# Antibody Fv mutants against a Bacillaceae glutaredoxin

Target, glutaredoxin from Bacillaceae: MKPVSEIIIYTNEQCGFCKQQLDWMRKNGIHYTIKDVKNNEEHRSELIKFGARGTPFTIIKTGSEEHKVLGFNKAKLEKLLL

Starting Fv (numbered sequentially per chain; H: marks heavy-chain residues, L: light-chain residues, and unprefixed residues are the target's): VH: EVQLQESGPSLVKPSQTLSLTCSVTGDSITSNDWSWIRKFPGNKLEYMGYIEYDGDAYYHPSLKSRISITRDTSKNQYYLQLNSVTTEDTATYYCARDTYEYWGQGTSVTVSS VL: DIVLTQSPATLSVTPGDSVSLSCRASQSVLLFFHWYQQKSHESPRLLIKYASILASGIPSRFSGSGSGTDFTLSINSVETEDFGMYFCQQIFFYTTTFGGGTKLEIK

This is the structural model for those sequences.
């Protein structure tokens, strides 16, 4: 399995699941980039191009592969990141 | 161009299982998320659930006990199975790509004795 | 579930009129909100995605506005092909719901 090269999390500050996911990632020492979608039009445009249905929305890049995780799906994040 | 087409029975008896197929051309079902939606008499639309590009399925809570969405990637098809149907399941059933720009033509299903 | 309430239930207009259709959500759906047209015996047609983005192939006389709980679909100078049903949809998180529809009909 190729190593994870980038983790991007599209977030909204009013989102309780976003907070839960970020707390979980910090606890597990996972390095990531936050993209706020409430106040940033460019980040909203990116999210829309992915066809995402809400936040948190996580993009995990491994080499040339790209994995999409909708919501705080702990089991899927553990599978991809741990 | 992406095309979706529903197929299956037009008449199902109460307590039986409704099984529908969505055939997809012009896109791979492993590249997107795919939904089932139904329209009741009286023009009420209900989202039933979807299957993700990686094969995980998610369902509306009101249907969770009797719905299954599966796929066959070799046939580029995904499926709806709805168990224990009643006359209240009479509707037009649509498959759609979760970007919502592509819908099937819809298939009318009547649940009747 | 998030309830979407569309108003009015029916609009009777003459071609050339401009109209606005309303959809209100029972709680915020942020920008995760779509508009559809459905003509008799046809599948839904996506008009506006993410509250305000015109879908591919949709005429510019259609526009959408709003965020959170209040959303509007506007049609500038209605054409004869525009008559039919209009539905709103929220796609917030896993559970999506649709509004009850607004019928746009010729006066």
């Amino acid at each position: 399995m190729k190593p994870v090269s980038e983790i991007i999390i599209y977030t909204n500050e009013q989102c309780g699941f976003c907070k839960q996911q970020l707390d979980w990632m910090r606890k597990n020492g996972i390095h990531y980039t936050i993209k706020d979608v409430k106040n940033n039009e460019e980040h909203r445009s990116e999210l829309i191009k992915f066809g995402a249905r809400g936040t948190p929305f996580t993009i995990i890049k491994t080499g040339s592969e790209e994995h999409k995780v909708l919501g705080f799906n702990k089991a899927k994040l553990e599978k991809l990141l741990l | 161009e992406v095309q979706l087409q529903e197929s299956g029975p037009s008449l199902v008896k109460p307590s039986q299982t409704l099984s529908l197929t969505c055939s997809v051309t012009g896109d791979s079902i492993t590249s997107n998320d795919w939904s089932w939606i139904r329209k009741f008499p009286g023009n009420k639309l209900e989202y039933m659930g979807y299957i993700e590009y990686d094969g995980d399925a998610y369902y509306h809570p009101s249907l969770k006990s009797r719905i299954s969405i599966t796929r066959d990637t070799s046939k580029n098809q995904y499926y709806l199975q709805l168990n224990s149907v009643t006359t209240e399941d009479t509707a037009t059933y649509y498959c759609a790509r979760d970007t919502y720009e592509y819908w099937g033509q819809g298939t009318s299903v009547t649940v009747s004795s | 579930d998030i309830v979407l309430t569309q108003s009015p239930a029916t609009l009777s207009v003459t071609p050339g009129d401009s109209v606005s259709l309303s959809c209100r959500a029972s709680q915020s759906v942020l920008l995760f909100f779509h508009w559809y047209q459905q003509k008799s015996h046809e599948s839904p047609r996506l008009l506006i995605k993410y509250a305000s983005i015109l879908a591919s192939g949709i005429p510019s006389r259609f526009s959408g506005s709003g965020s959170g709980t209040d959303f509007t679909l506007s049609i500038n100078s209605v054409e004869t092909e525009d008559f039919g049903m209009y539905f709103c949809q929220q796609i917030f998180f896993y559970t999506t719901t649709f509004g009850g529809g607004t019928k746009l009909e010729i006066k």

All structures and outcomes were computed predictions, with no laboratory measurement.

## The Arg53 site and its flanks

Introduced into the starting design, H:Tyr50→Asp produced a large predicted loss in binding. The tyrosine had rested against Arg53, and the mutant could not be placed reliably on the target. A carboxylate can pair with arginine, but apparently could not replace the ring here.

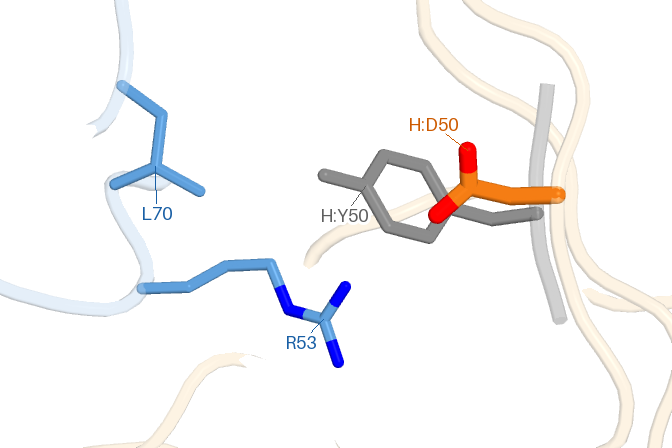
H:Tyr50→Asp, overlaid on the earlier pose near Arg53 and Leu70, with the old side chain gray, the new one orange and target residues blue. Only one of the repeated predictions is pictured each time, with dashes for its possible hydrogen bonds; the text counts only contacts that most of the models share.

In silico, H:Tyr50→Phe, H:Tyr100→Glu and L:Phe93→Trp together left affinity about the same. H:Phe50 still lay against Arg53, suggesting that the hydroxyl was dispensable. H:Glu100 lacked the tyrosine's hydrogen bond to Arg53, while L:Trp93 kept Phe17 but lost Gly71 and a backbone bond to Arg53. These losses did not explain the level result, and the mutations were not retained.

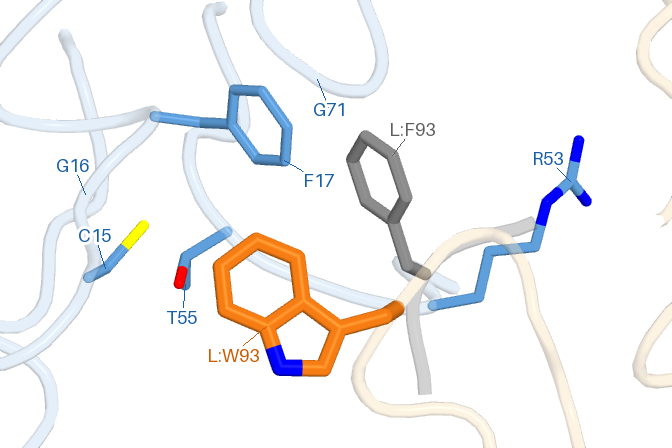
L:Phe93→Trp, with Phe17, Arg53, Thr55 and Gly71.

Combining H:Tyr53→Asp, L:Leu30→Asn and L:Leu31→Gln was expected to weaken the complex greatly. H:Tyr53 had packed against Lys68 and bonded to its backbone, L:Leu31 had contacted Arg44, and L:Leu30 had grazed Asn12. No dependable binding geometry emerged. Losing nonpolar surface on both chains was a plausible cause, though no single mutation could be blamed.

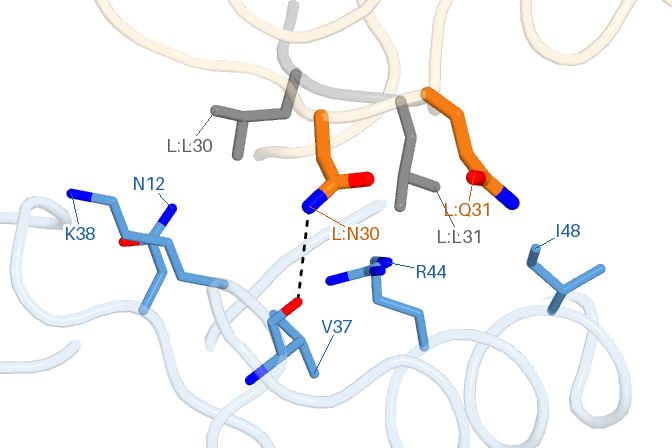
L:Leu30→Asn and L:Leu31→Gln, near Asn12, Val37, Arg44 and Ile48.

## CDR-L3 and the helical contacts

Carrying L:Tyr94→His, the binder formed a stronger predicted interaction than the starting design. Histidine gave up the hydrogen bond to the Leu70 backbone but still packed against that residue, while L:Phe93 and L:Thr96 gained hydrogen bonds to Arg53. The smaller ring may have let CDR-L3 settle around the arginine. This mutant became the current lead.

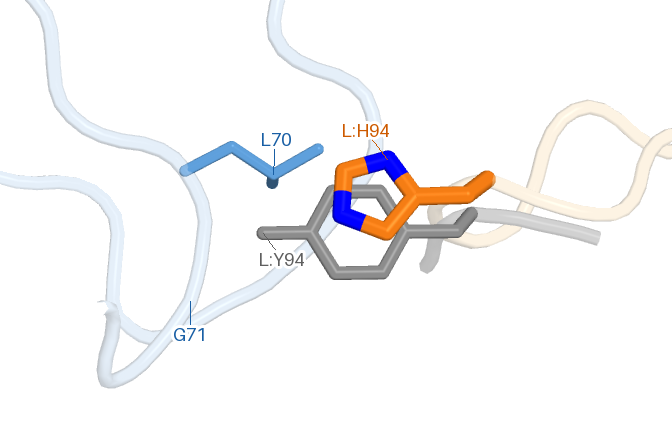
L:Tyr94→His, beside Leu70 and Gly71.

The combination of H:Asp56→Glu, H:Tyr58→Asp and H:Asp98→Glu severely impaired modelled binding and was discarded. H:Glu98 preserved a salt bridge to Arg53, but H:Glu56 lost the one to Lys76, and H:Asp58 lost the hydrogen bond to Asn73. L:Phe32 and L:Ile53 also shed packing, despite new Arg53 contacts elsewhere. Side-chain reach may have mattered more than added negative charge.

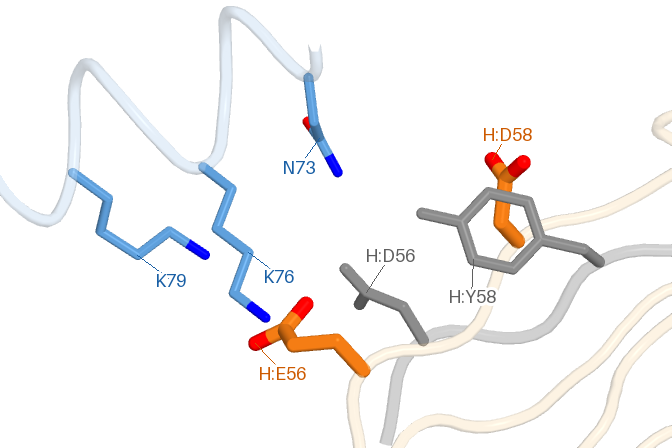
H:Asp56→Glu and H:Tyr58→Asp, with Asn73, Lys76 and Lys79.

H:Asp98→Ile, H:Glu101→Gly and L:Leu31→Phe probably left the binder gripping more tightly, according to the prediction. Where leucine had met Arg44 and Ile48, L:Phe31 spanned Val37, Arg44 and Leu47, a largely nonpolar patch suited to a broad ring. Position H:101 made no stable contact either way. H:Ile98 surrendered the Arg53 salt bridge, but H:Thr99 now packed against Gly51 and Arg53, and H:Tyr100 bonded to the Lys49 backbone. All three mutations entered the current lead, their shares unresolved.

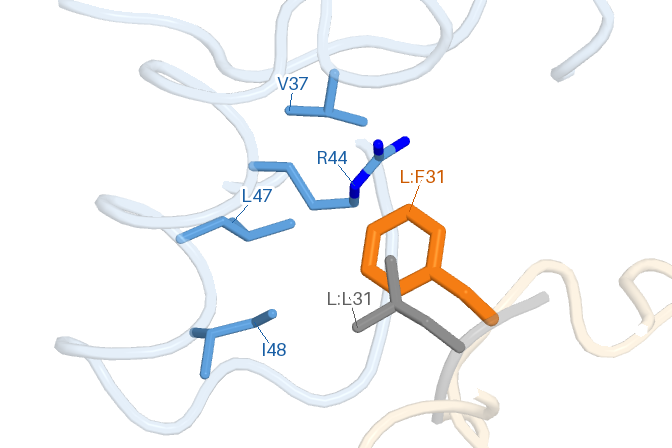
L:Leu31→Phe, with Val37, Arg44, Leu47 and Ile48.

Placed in the current lead, L:His94→Met produced a predicted loss in binding. Histidine had packed against Leu70, whereas methionine only brushed Leu70 and Arg53. Taken with the earlier tyrosine, this suggested that a compact ring fitted better than a larger ring or a flexible chain. Histidine was kept.

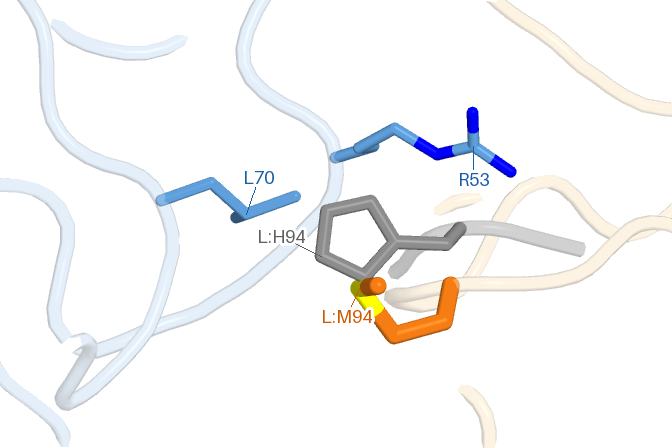
L:His94→Met, near Arg53 and Leu70.

## Around the Gly51–Thr55 loop

In silico, H:Thr99→Gln, L:Ile53→Trp and L:Thr95→Gln had little net effect on affinity. H:Gln99 kept the threonine's packing and added a hydrogen bond to the Gly51 backbone, and L:Trp53 extended from Ile48 to Ser45. L:Gln95, however, lost a backbone hydrogen bond to Arg53. Gains and losses may have cancelled, and the current lead was unchanged.

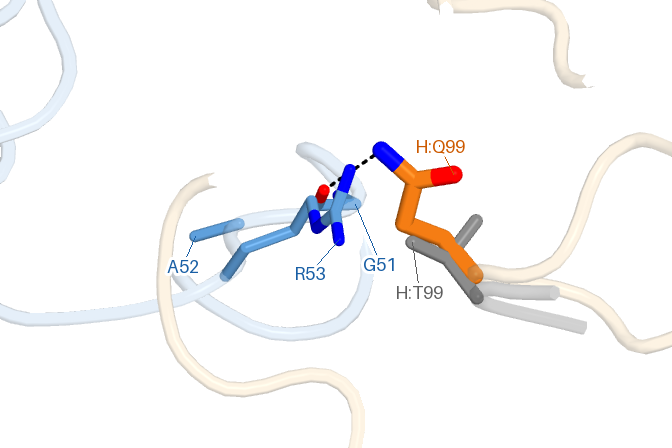
H:Thr99→Gln, beside Gly51, Ala52 and Arg53.

Together, H:Ser31→Arg, L:Leu30→Glu and L:Phe92→Leu were expected to strengthen the complex. H:Arg31 bonded to Lys68 through its backbone, where serine had made no lasting contact. L:Glu30 skimmed Asn12 and Thr55 as leucine had, and L:Leu92 made less contact with Gly54 than phenylalanine. The new bond may have helped, but it was not isolated and did not directly involve arginine's charge. This mutant became the current lead.

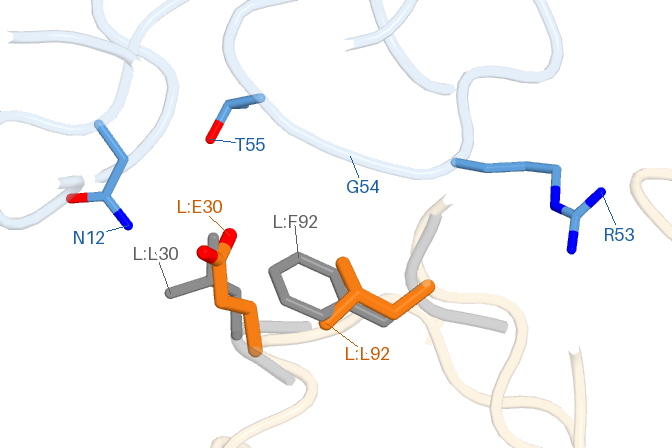
L:Leu30→Glu and L:Phe92→Leu, with Asn12, Arg53, Gly54 and Thr55.

With H:Ala57→Pro, L:Ile53→Val and L:Phe93→Gly, the modelled interaction was weaker than that of the current lead. Position H:57 stayed out of contact, and L:Val53 no longer reached Ile48. L:Gly93 preserved the backbone bonds to Arg53 but lost the ring's packing against Phe17, Gly54, Thr55 and Leu70. Uncovering that surface seemed the likeliest cost, and the set was dropped.

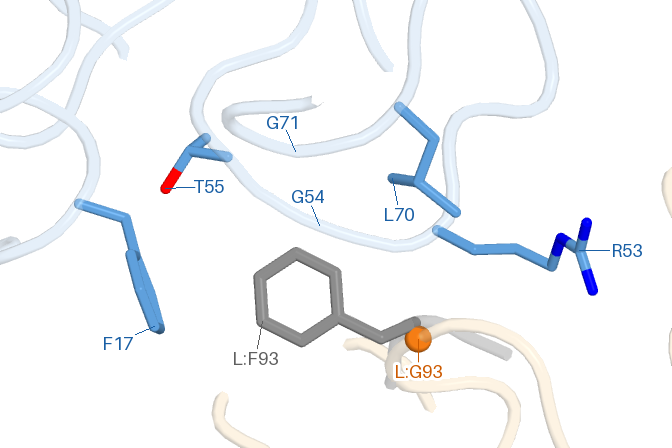
L:Phe93→Gly, with Phe17, Arg53, Gly54, Thr55, Leu70 and Gly71.

The set H:Tyr100→Ala, L:Ile53→Val and L:Thr96→Ser improved predicted binding and was carried forward. Alanine lost the tyrosine's bonds to the Lys49 and Gly51 backbones, valine only grazed Ile48, and serine remained marginal to Arg53. These contacts did not explain the gain. However, H:Tyr47 now hydrogen-bonded to Arg53 and H:Tyr50 packed against it, so smaller side chains may have allowed closer seating around the arginine.

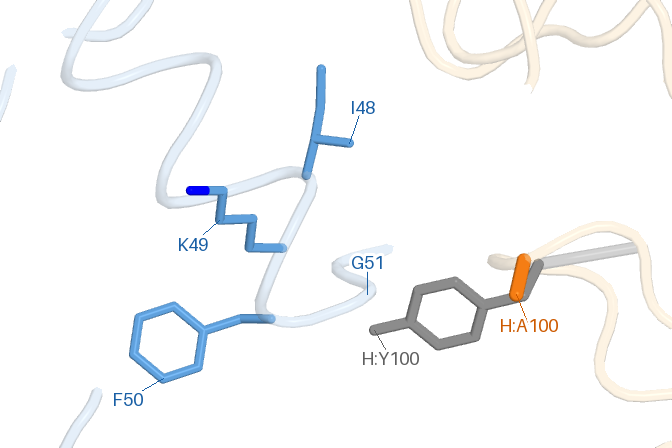
H:Tyr100→Ala, beside Ile48, Lys49, Phe50 and Gly51.

## CDR-H2, CDR-L1 and CDR-L2

H:Glu52→Gly, H:Tyr53→Arg and L:Tyr50→Ala probably loosened binding, as modelled, and were not kept. H:Glu52 and H:Asp56 both lost their salt bridges to Lys76. H:Arg53 bonded to the Phe50 and Gly51 backbones, but put a positive charge near Lys68, where tyrosine had packed and hydrogen-bonded. L:Ala50 still met Ile48 but lost the bond to the Ala52 backbone. Poorer charge matching plausibly contributed, as did lost contacts from H:Arg31 and L:His94.

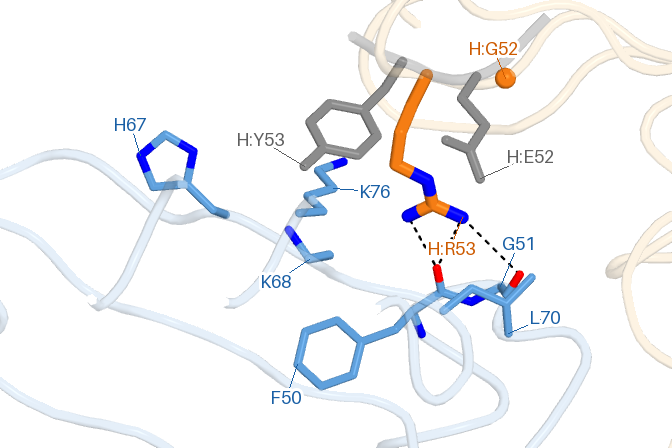
H:Tyr53→Arg and H:Glu52→Gly, with Phe50, Gly51, Lys68 and Lys76.

Introduced into the current lead, L:Glu30→Gly produced essentially no change in predicted binding. Glutamate had only skimmed Asn12 and Thr55, and glycine made no persistent contact. This side chain therefore appeared to contribute little, although it was retained.

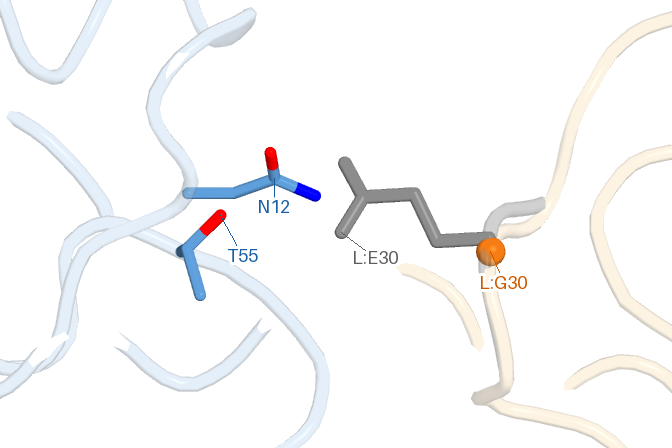
L:Glu30→Gly, near Asn12 and Thr55.

In silico, the reversion L:Val53→Ile did not appreciably alter affinity. Both residues made only glancing contact with Ile48. Valine stayed, but it was unlikely to have driven either the loss or the gain in the earlier mutants that contained it.

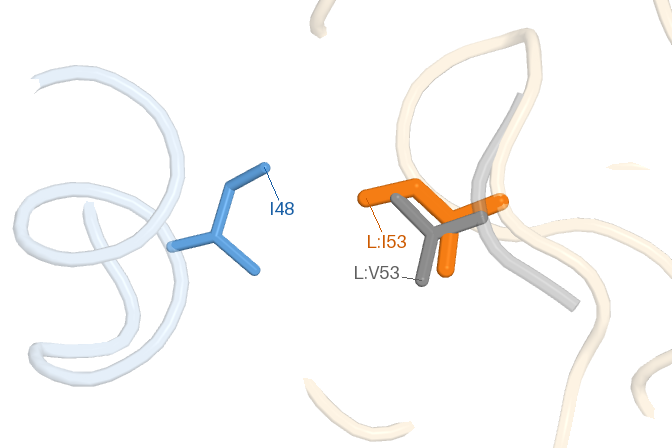
L:Val53→Ile, beside Ile48.

L:Tyr50→Ile was expected to weaken the complex and was not adopted. Like alanine before it, isoleucine contacted Ile48 but could not hydrogen-bond to the Ala52 backbone. L:Phe32 also lost its packing on Ala52, and H:Asp56 its salt bridge to Lys76. Tyrosine's combination of ring and hydroxyl may have helped hold the whole binder in position.

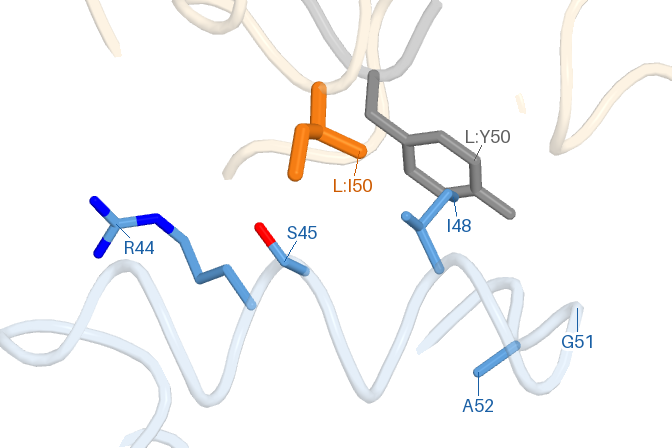
L:Tyr50→Ile, with Arg44, Ile48, Gly51 and Ala52.

## The final interface

The best design was the mutant that introduced H:Ala100, L:Val53 and L:Ser96. It also carried H:Arg31, H:Ile98, H:Gly101, L:Glu30, L:Phe31, L:Leu92 and L:His94. Its interface was confidently modelled, with predicted binding far better than at the start.

Final Fv: VH: EVQLQESGPSLVKPSQTLSLTCSVTGDSITRNDWSWIRKFPGNKLEYMGYIEYDGDAYYHPSLKSRISITRDTSKNQYYLQLNSVTTEDTATYYCARITAGYWGQGTSVTVSS VL: DIVLTQSPATLSVTPGDSVSLSCRASQSVEFFFHWYQQKSHESPRLLIKYASVLASGIPSRFSGSGSGTDFTLSINSVETEDFGMYFCQQILFHTSTFGGGTKLEIK

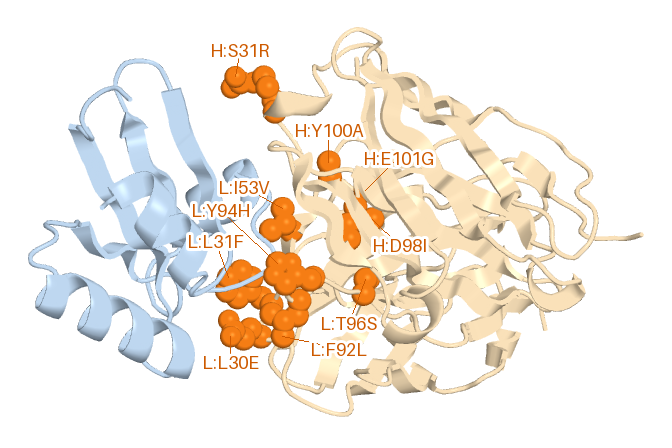
The final complex, with the target pale blue, the binder pale orange and side chains differing from the start as orange spheres.

The predictions favored surrounding Arg53 with an aromatic ring at H:50, a hydrogen bond from H:Tyr47, packing from H:Thr99 and backbone bonds from L:91, L:93 and L:95. A salt bridge from H:98 was not required. Nearby surfaces suited rings: phenylalanines at L:31 and L:32 around Leu47, a large aromatic at L:93 against Phe17, and a compact histidine at L:94 on Leu70. Tyrosines at L:50 and H:53 combined packing with bonds to the target backbone, while acidic H:52, H:54 and H:56 paired with Lys76.

The predictions disfavored aspartate at H:50, methionine at L:94 and isoleucine at L:50. Less certainly, because the mutations came in groups, they argued against removing the L:93 ring, putting a charge at H:53 or disturbing the acids around Lys76. Positions L:30 and L:53 appeared tolerant, and H:100 did not need a large side chain.